# Reading a Helical Binder's Interface with a Sulfur Carrier Protein

## The two chains and the site

The target is the sulfur carrier subunit of molybdopterin synthase from the bacterium Dehalococcoidia bacterium SM23_28_2, a small protein that carries sulfur for building the molybdenum cofactor. The chain studied may be one domain of it.

Target sequence: MVKIKVKFFAALHDATGRRELNLQAQEGLTAGELYRDLCARFPRLADYGGGLMHSVNAEYVSPDHPLRDGDEVAFIPPVSGGTHAH

The binder is a helical miniprotein of 94 residues.

Starting binder sequence: QISLNGFVLNLIDFYYKITGLPMVAKNHILNYVENGSDEDLIDVVAEIVKTEIKGFSKKLLKKMLKFLKKEKKKASKKAKILIKKAIKHVKDLL

Computed backbone of the complex, before any changes:
Amino acid sequence: MVKIKVKFFAALHDATGRRELNLQAQEGLTAGELYRDLCARFPRLADYGGGLMHSVNAEYVSPDHPLRDGDEVAFIPPVSGGTHAH
Amino acid sequence: QISLNGFVLNLIDFYYKITGLPMVAKNHILNYVENGSDEDLIDVVAEIVKTEIKGFSKKLLKKMLKFLKKEKKKASKKAKILIKKAIKHVKDLL
Repeated sequence: MVKIKVKFFAALHDATGRRELNLQAQEGLTAGELYRDLCARFPRLADYGGGLMHSVNAEYVSPDHPLRDGDEVAFIPPVSGGTHAH
Repeated sequence: QISLNGFVLNLIDFYYKITGLPMVAKNHILNYVENGSDEDLIDVVAEIVKTEIKGFSKKLLKKMLKFLKKEKKKASKKAKILIKKAIKHVKDLL
């Protein structure tokens, strides 16, 4: 198990009701897989998967990037309605 | 006085000037300039700046710090909030 800190920005903060979440994840879980797991807990997150920027420890990463113990993961969505035009 | 949006546009231009490359997140930022709330723009750009400058040399960090301090002197209240956060991120890497 690895300890992860997740940061939620913009609409993701609204969708989860929080700016940060500390959690434990299975070793080898990727940043993209973490987001999908969070959608199970916070269903509104599913609305923002398109155009989502992933960063780990202030470095841009692909969704396939594996997470390690102590990682700080940031998810930066496009402005709300990225998949559902205004 | 420099508005929040004005500062963000100046920052994008300055980044290109000193690095020769656009910010990776430039289009994300512009989307927030056009369509986002001021609060979301501040929070998103502060995190993006932290990420975009992480690989900077000390020379580039000092250029960025000088730019940020100059902009702060002319900045609106909302722009100052973002600039102070950006200054903190630059200083953490120096």

All structures and all effects on binding described here are computed by a prediction model; none has been measured in a laboratory.

The site on the target mixes greasy and charged surface. Its non-polar part includes F9, A10, M53, A74, I76, P77, P78 and V79, with the aromatic Y60 nearby. Around these lie the positive charges of K7 and R19 and the negative charges of D14 and E59. The binder meets this surface with a loop at positions 24 and 25, with helix 2 and with helix 3. Each design below is compared with the parent, meaning the best design so far.

## The loop and the two contacting helices

The first design carries four substitutions: A to W at position 25, N to W at position 31, D to M at position 40 and T to I at position 51. In the parent, A25 in the loop touches the target's M53, N31 on helix 2 touches V79, D40 on helix 3 touches A10, and T51 on helix 3 lies against A58, E59 and Y60. The variant is predicted to lose a great deal of affinity, and the parent stands. The model finds no dependable placement for it, so there are no new contacts to read. Two tryptophans may simply be too large for their places, but the four changes cannot be separated.

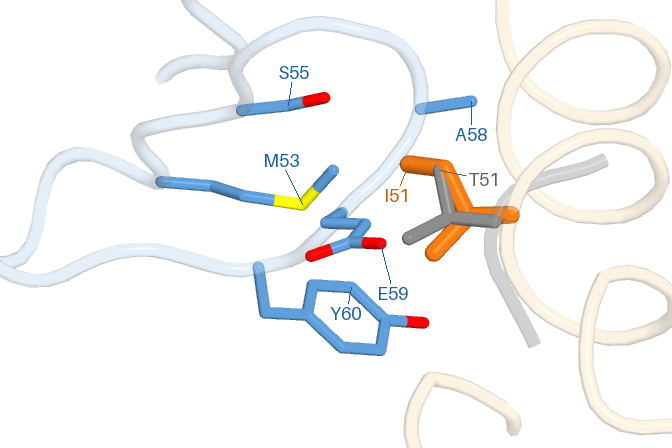
T to I at position 51, with the target's M53, S55, A58, E59 and Y60; the old side chain is gray, the new one orange and the target's residues blue. Here and below, any dashes link polar atoms that lie close in one sampled model; the description keeps to bonds found in a majority of the models.

The next design combines H to L at position 28, Y to W at position 32, D to I at position 43 and K to V at position 54. The parent's H28 hydrogen-bonds to the target backbone at G51, I76 and P77 and touches M53. Y32 lies against A10, P78 and V79 and bonds to the backbone of P77 and P78. D43 forms a salt bridge with R19, and K54 bonds to the backbone of N57 while touching A58 and E59. Together the substitutions are likely strongly detrimental to binding the target, and the parent is unchanged. Again the predicted complex is too uncertain to show contacts. Leucine, isoleucine and valine cannot replace the polar contacts of H28, D43 and K54, which may explain part of the loss.

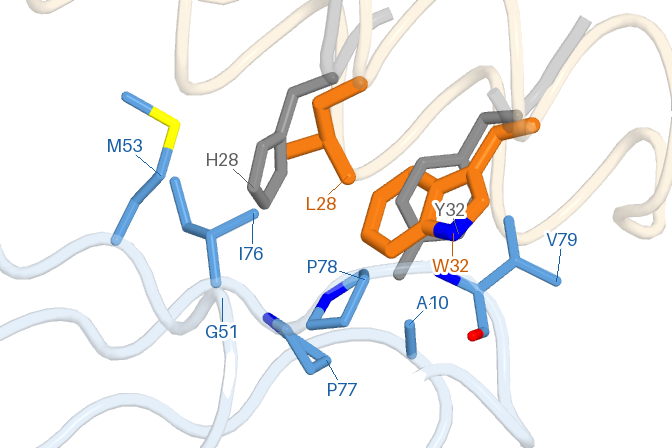
Y to W at position 32 and H to L at position 28, laid onto the parent's pose, with the target's A10, G51, M53, I76, P77, P78 and V79.

A third design has N to Y at position 35, I to L at position 48, K to E at position 50 and K to L at position 54. In the parent, N35 touches the target's V79, and I48 only grazes Y60 and I76. K50 touches A58 but sits near K7, a like charge, and K54 has the contacts with N57, A58 and E59 already described. Against the target, this variant is predicted to perform far worse than the parent, which is kept. No reliable interface emerges from the model. Leucine at position 54 gives up a positive charge near the target's E59, a plausible cost, though not one this group can isolate.

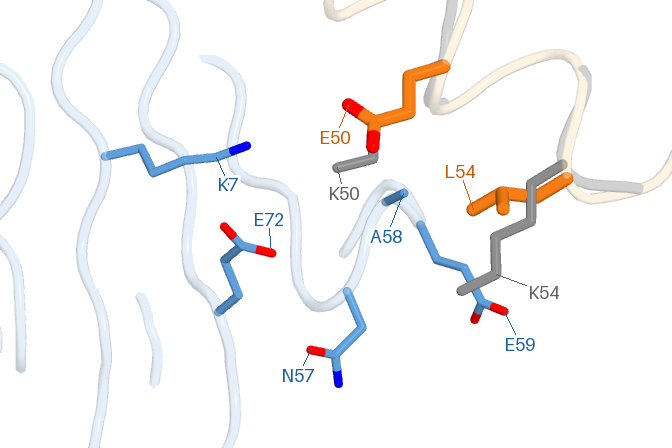
K to L at position 54 and K to E at position 50, laid onto the parent's pose, with the target's K7, N57, A58, E59 and E72.

## Around D40, H28, Y32 and D43

The next design makes one substitution, D to E at position 40, where the parent's aspartate touches the target's A10. The variant is predicted to keep its affinity, and the parent stays in place. E40 still touches A10 and now lies near D14, another negative charge, while N31 loses its contact with V79. Glutamate keeps the charge and adds only a little length, which probably explains the small effect.

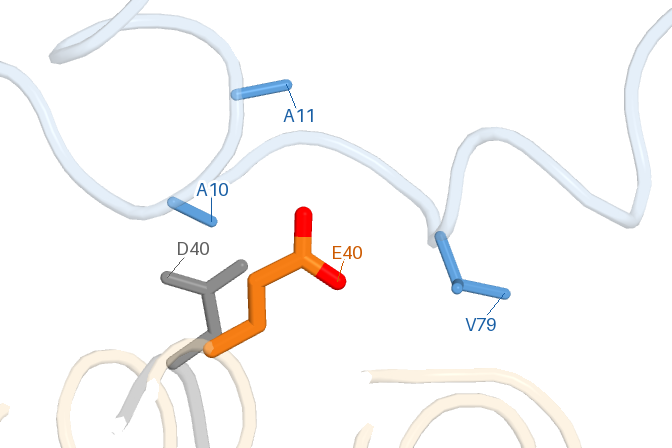
D to E at position 40, with the target's A10, A11 and V79.

Four substitutions follow: H to W at position 28, N to L at position 31, T to S at position 51 and K to E at position 54. The parent's side chains are as before, with H28 bonded to the target backbone, N31 on V79, T51 against A58, E59 and Y60, and K54 near N57, A58 and E59. The combination is likely, relative to the parent, highly detrimental to binding, and none of it is carried forward. The model commits to no interface. Glutamate at position 54 would bring a negative charge towards the target's E59, which may contribute, but the blame cannot be assigned.

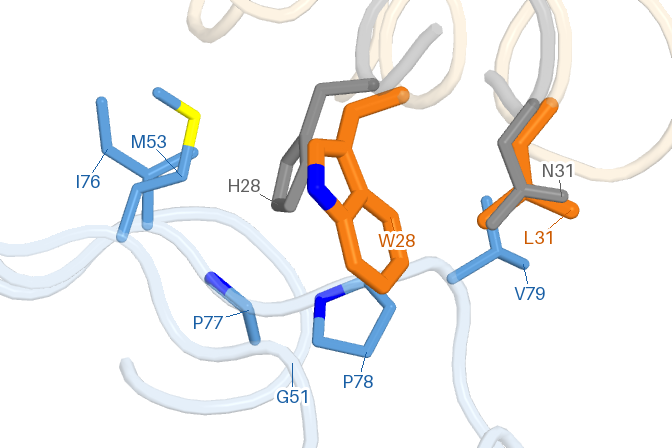
H to W at position 28 and N to L at position 31, laid onto the parent's pose, with the target's G51, M53, I76, P77, P78 and V79.

Position 32 is then changed alone, Y to R. The parent's tyrosine touches the target's A10, P78 and V79 and hydrogen-bonds to the backbone of P77 and P78. Against the target, the variant is predicted to perform far worse than the parent, which is retained. Here the loss belongs to one substitution, even though the model offers no trustworthy contacts for R32. The likely reason is that a charged, non-aromatic side chain suits this greasy patch poorly.

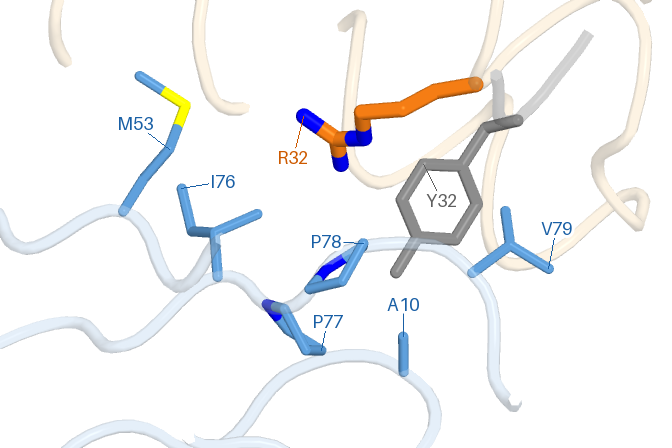
Y to R at position 32, laid onto the parent's pose, with the target's A10, M53, I76, P77, P78 and V79.

Another single substitution, D to N at position 43, removes the charge that pairs with the target's R19. The variant is predicted to hold its affinity, and the parent remains D43. N43 makes only slight contact with F9 and R19. The salt bridge therefore seems to add little here.

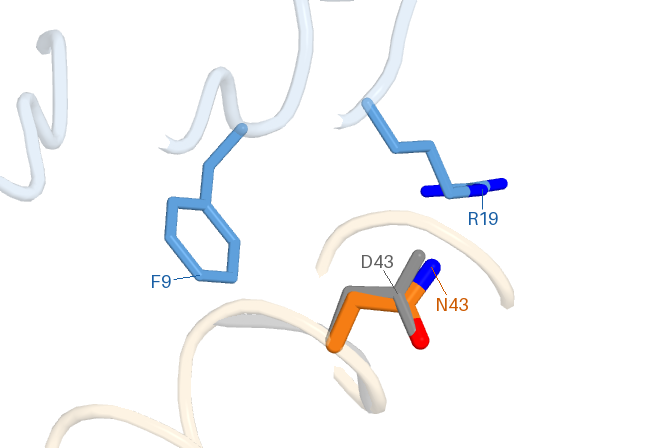
D to N at position 43, with the target's F9 and R19.

## Positions 28, 51 and 47

The next design joins D to E at position 13, H to F at position 28, I to L at position 48 and K to R at position 54. D13 on helix 1 has no steady contact with the target. H28 has its backbone hydrogen bonds and M53, I48 lies at the edge of Y60 and I76, and K54 reaches N57, A58 and E59. The set is likely beneficial for binding the target, and all four changes pass into a new parent. F28 trades the hydrogen bonds for contacts with M53, I76, P77 and P78. L48 now rests properly on Y60 and I76, and R54 keeps the old contacts and adds a salt bridge with E59. A non-polar side chain at position 28 plausibly suits its non-polar neighbours, but the gain belongs to the group.

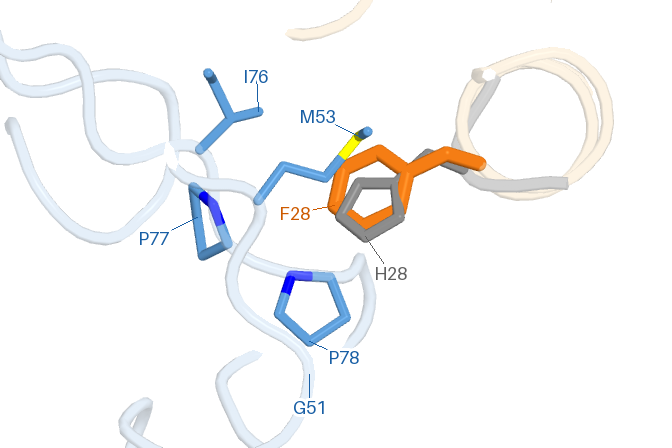
H to F at position 28, with the target's G51, M53, I76, P77 and P78.

On this parent, T to I at position 51 is made alone. The threonine touches the target's A58, E59 and Y60. Against the target, the variant is predicted to perform better than the parent, and I51 is carried forward. It keeps all three contacts and adds S55, probably because isoleucine is larger and less polar. The same substitution appeared in the first design, so the failure there more likely came from its companions.

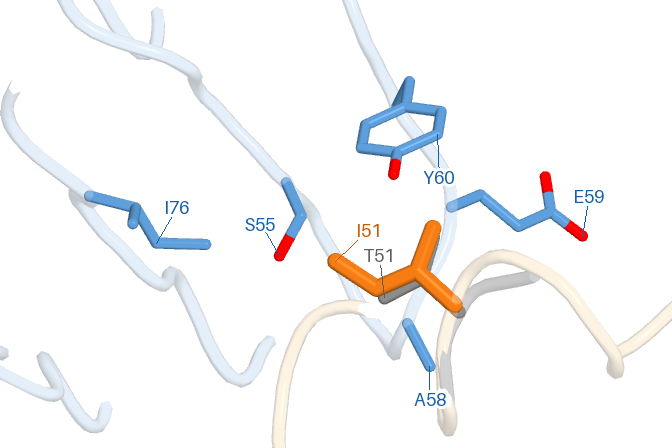
T to I at position 51, with the target's S55, A58, E59, Y60 and I76.

Next come L to K at position 9, Y to F at position 15, V to G at position 24 and E to F at position 47. L9 and Y15, both on helix 1, make no steady contact with the target. V24 in the loop touches Y60, and E47 on helix 3 forms a salt bridge with K7 and touches F9. The variant is predicted to lose much of its affinity, so the parent stays. Its pose is unresolved. Phenylalanine cannot pair with K7's charge, one possible cause among four changes.

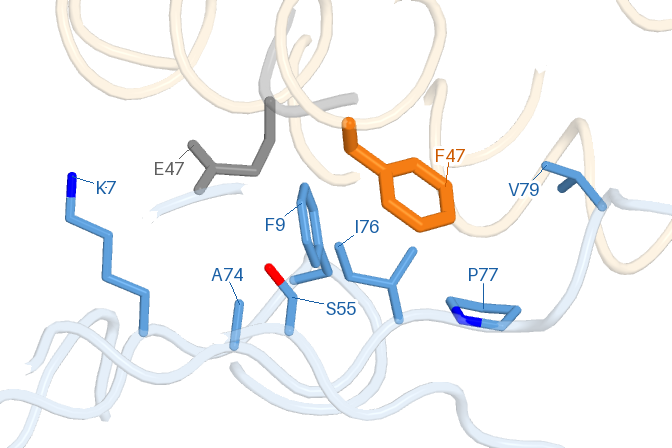
E to F at position 47, with the target's K7, F9, S55, A74, I76, P77 and V79.

## The edge at positions 55 and 27

One design changes only G to N at position 55, in the loop after helix 3, where the glycine has no steady contact with the target. The substitution is likely neutral for binding, and the parent keeps G55. N55 makes no steady contact either, which fits the result.

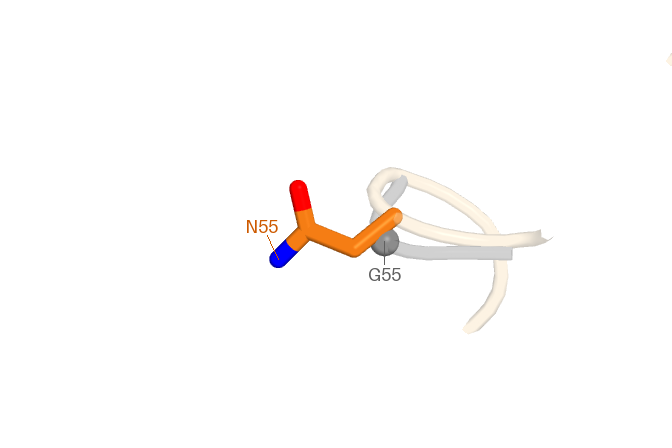
G to N at position 55; no target residue lies close enough to be drawn.

Another changes only N to E at position 27 on helix 2, also out of steady contact. Against the target, the variant is predicted to perform on par with the parent, which keeps N27. E27 gains no contact, so little change is unsurprising.

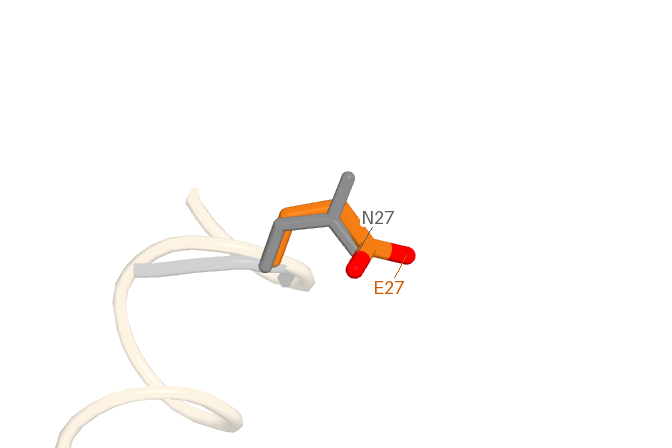
N to E at position 27; no target residue lies close enough to be drawn.

## The core of helix 3 and its neighbours

The following design combines E to M at position 47, I to T at position 51, R to K at position 54 and F to Y at position 67. In the parent, E47 pairs with the target's K7 and touches F9, while I51 covers S55, A58, E59 and Y60. R54 touches A58 and E59 and forms a salt bridge with E59; F67 on helix 4 touches nothing on the target. The variant is predicted to lose affinity heavily, and nothing is carried forward. This time the contacts can be read. M47 touches F9 and A74 but has no salt bridge, T51 loses S55, and K54 keeps its contacts and regains the bond to N57's backbone. Y67 remains out of contact, and K50 is no longer close to K7. Losing the charge pair at position 47 may matter, but the group does not settle it.

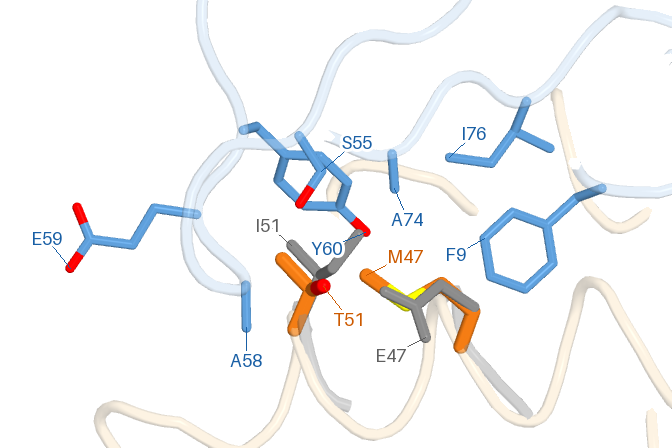
I to T at position 51 and E to M at position 47, with the target's F9, S55, A58, E59, Y60, A74 and I76.

The next design has N to E at position 27, F to M at position 28, R to K at position 54 and G to N at position 55. F28 touches the target's M53, I76, P77 and P78, R54 has its contacts with A58 and E59, and N27 and G55 have none. The combination is likely beneficial for binding relative to the parent, and all four changes are carried forward. M28 keeps the same four neighbours. K54 bonds to N57's backbone and pairs with E59, and N55 now hydrogen-bonds to E59. Elsewhere, N31 touches V79 and bonds to its backbone, and Y32 gains P77, while D43 loses F9 and a bond to A10's backbone. E27 and N55 were each neutral alone, so the gain probably needs position 28, position 54 or the combination; the contacts do not say which.

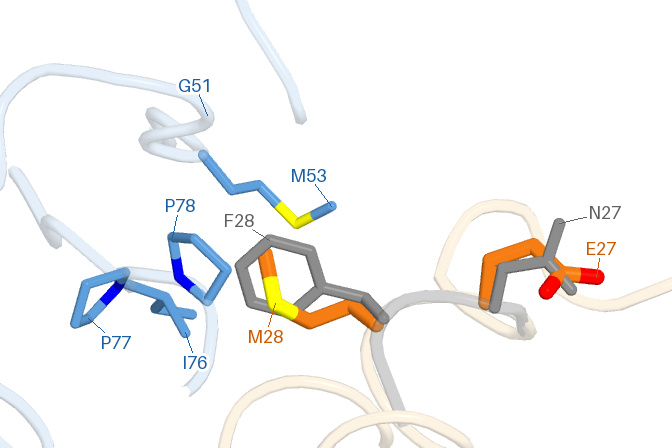
F to M at position 28 and N to E at position 27, with the target's G51, M53, I76, P77 and P78.

Then come V to I at position 24, N to A at position 31, G to N at position 36 and E to R at position 47. V24 touches the target's Y60, N31 touches V79 and bonds to its backbone, G36 lies at the margin of V79, and E47 pairs with K7 and touches F9. Against the target, the variant is predicted to perform far worse than the parent, which is kept. No stable set of contacts is modelled. Arginine at position 47 would set like charge against K7, a reasonable suspect but not an isolated one.

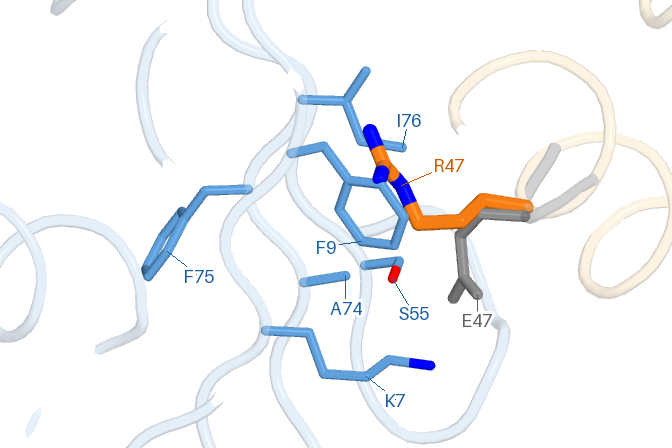
E to R at position 47, laid onto the parent's pose, with the target's K7, F9, S55, A74, F75 and I76.

## The loop at position 25 and the face of Y32

A single substitution, A to L at position 25, enlarges the loop residue that touches the target's M53. The variant is predicted to lose affinity, plainly though not drastically, and A25 is retained. L25 touches both M53 and Y60, E47 gains I76, and K54 gains A58 and E59. Yet M28 loses M53, P77 and P78. The larger leucine probably disturbs its neighbour more than its own new contact repays.

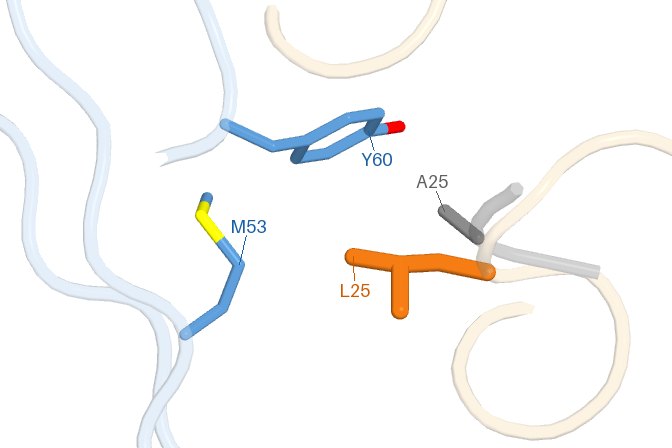
A to L at position 25, with the target's M53 and Y60.

Another design carries Y to Q at position 32, V to K at position 44, E to Q at position 47 and E to M at position 52. Y32 touches the target's A10, P77, P78 and V79 and bonds to P77's backbone. V44 touches I76, E47 pairs with K7 and touches F9, and E52 touches and hydrogen-bonds to Y60. The set is likely severely detrimental to binding the target, and the parent is unchanged. The model gives no firm interface. Glutamine lacks tyrosine's aromatic ring, a likely part of the loss given the result of Y to R alone, but the other three changes may share it.

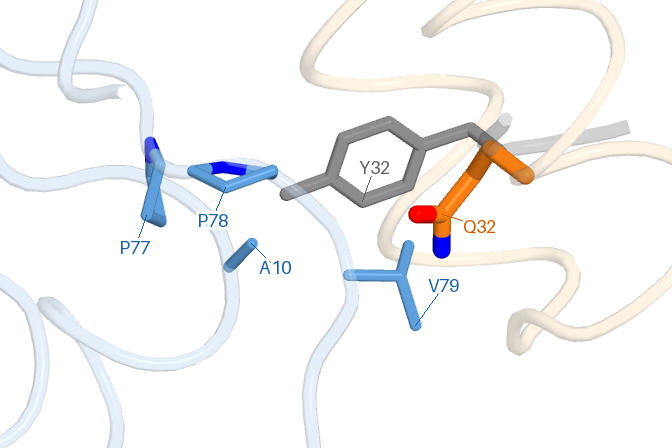
Y to Q at position 32, laid onto the parent's pose, with the target's A10, P77, P78 and V79.

The best design overall is therefore the parent that carries M28, K54, E27 and N55. Relative to the starting binder it has E13, E27, M28, L48, I51 and N55, and it is predicted to bind far better.

Final binder sequence: QISLNGFVLNLIEFYYKITGLPMVAKEMILNYVENGSDEDLIDVVAELVKIEIKNFSKKLLKKMLKFLKKEKKKASKKAKILIKKAIKHVKDLL

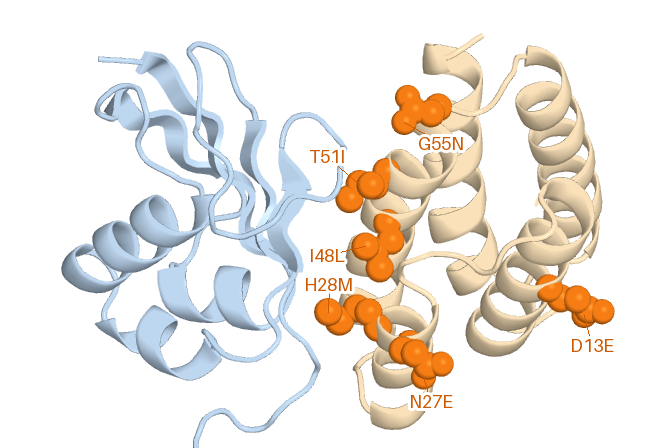
The whole final complex, with the target pale blue, the binder pale orange and the side chains that differ from the start shown as orange spheres.

## What this target wants from a binder

The predictions favor an aromatic tyrosine at position 32, against the target's A10, P77, P78 and V79. Arginine there fails alone, while tryptophan and glutamine fail only in groups. At position 28 they favor a non-polar side chain facing M53, I76, P77 and P78. Phenylalanine and methionine both appear in improved designs, but leucine and tryptophan appear in failed groups, so being non-polar is not shown to be enough.

Position 51 has the clearest gain: isoleucine, alone, improves on threonine beside S55, A58, E59 and Y60. Position 25 favors a small residue, since leucine alone costs affinity. At position 54, a long positive side chain near E59 is the safer choice; lysine and arginine both occur in improved designs, while valine, leucine and glutamate occur only in failed ones. Keeping glutamate at position 47, opposite K7, is also prudent. Phenylalanine, methionine, arginine and glutamine all accompany large losses there, though never alone.

Not every charge matters equally. Asparagine replaces D43 without predicted cost despite losing the salt bridge with R19, and glutamate replaces D40 just as quietly. Positions 27 and 55 are tolerant when changed alone. The roles of V24, N31, N35, V44, L48, K50 and E52 remain unresolved, because their substitutions were tested only in company. What to avoid, on these predictions, is charge at position 32 and bulk at position 25, and, with less certainty, the loss of negative charge at position 47 or of positive charge at position 54.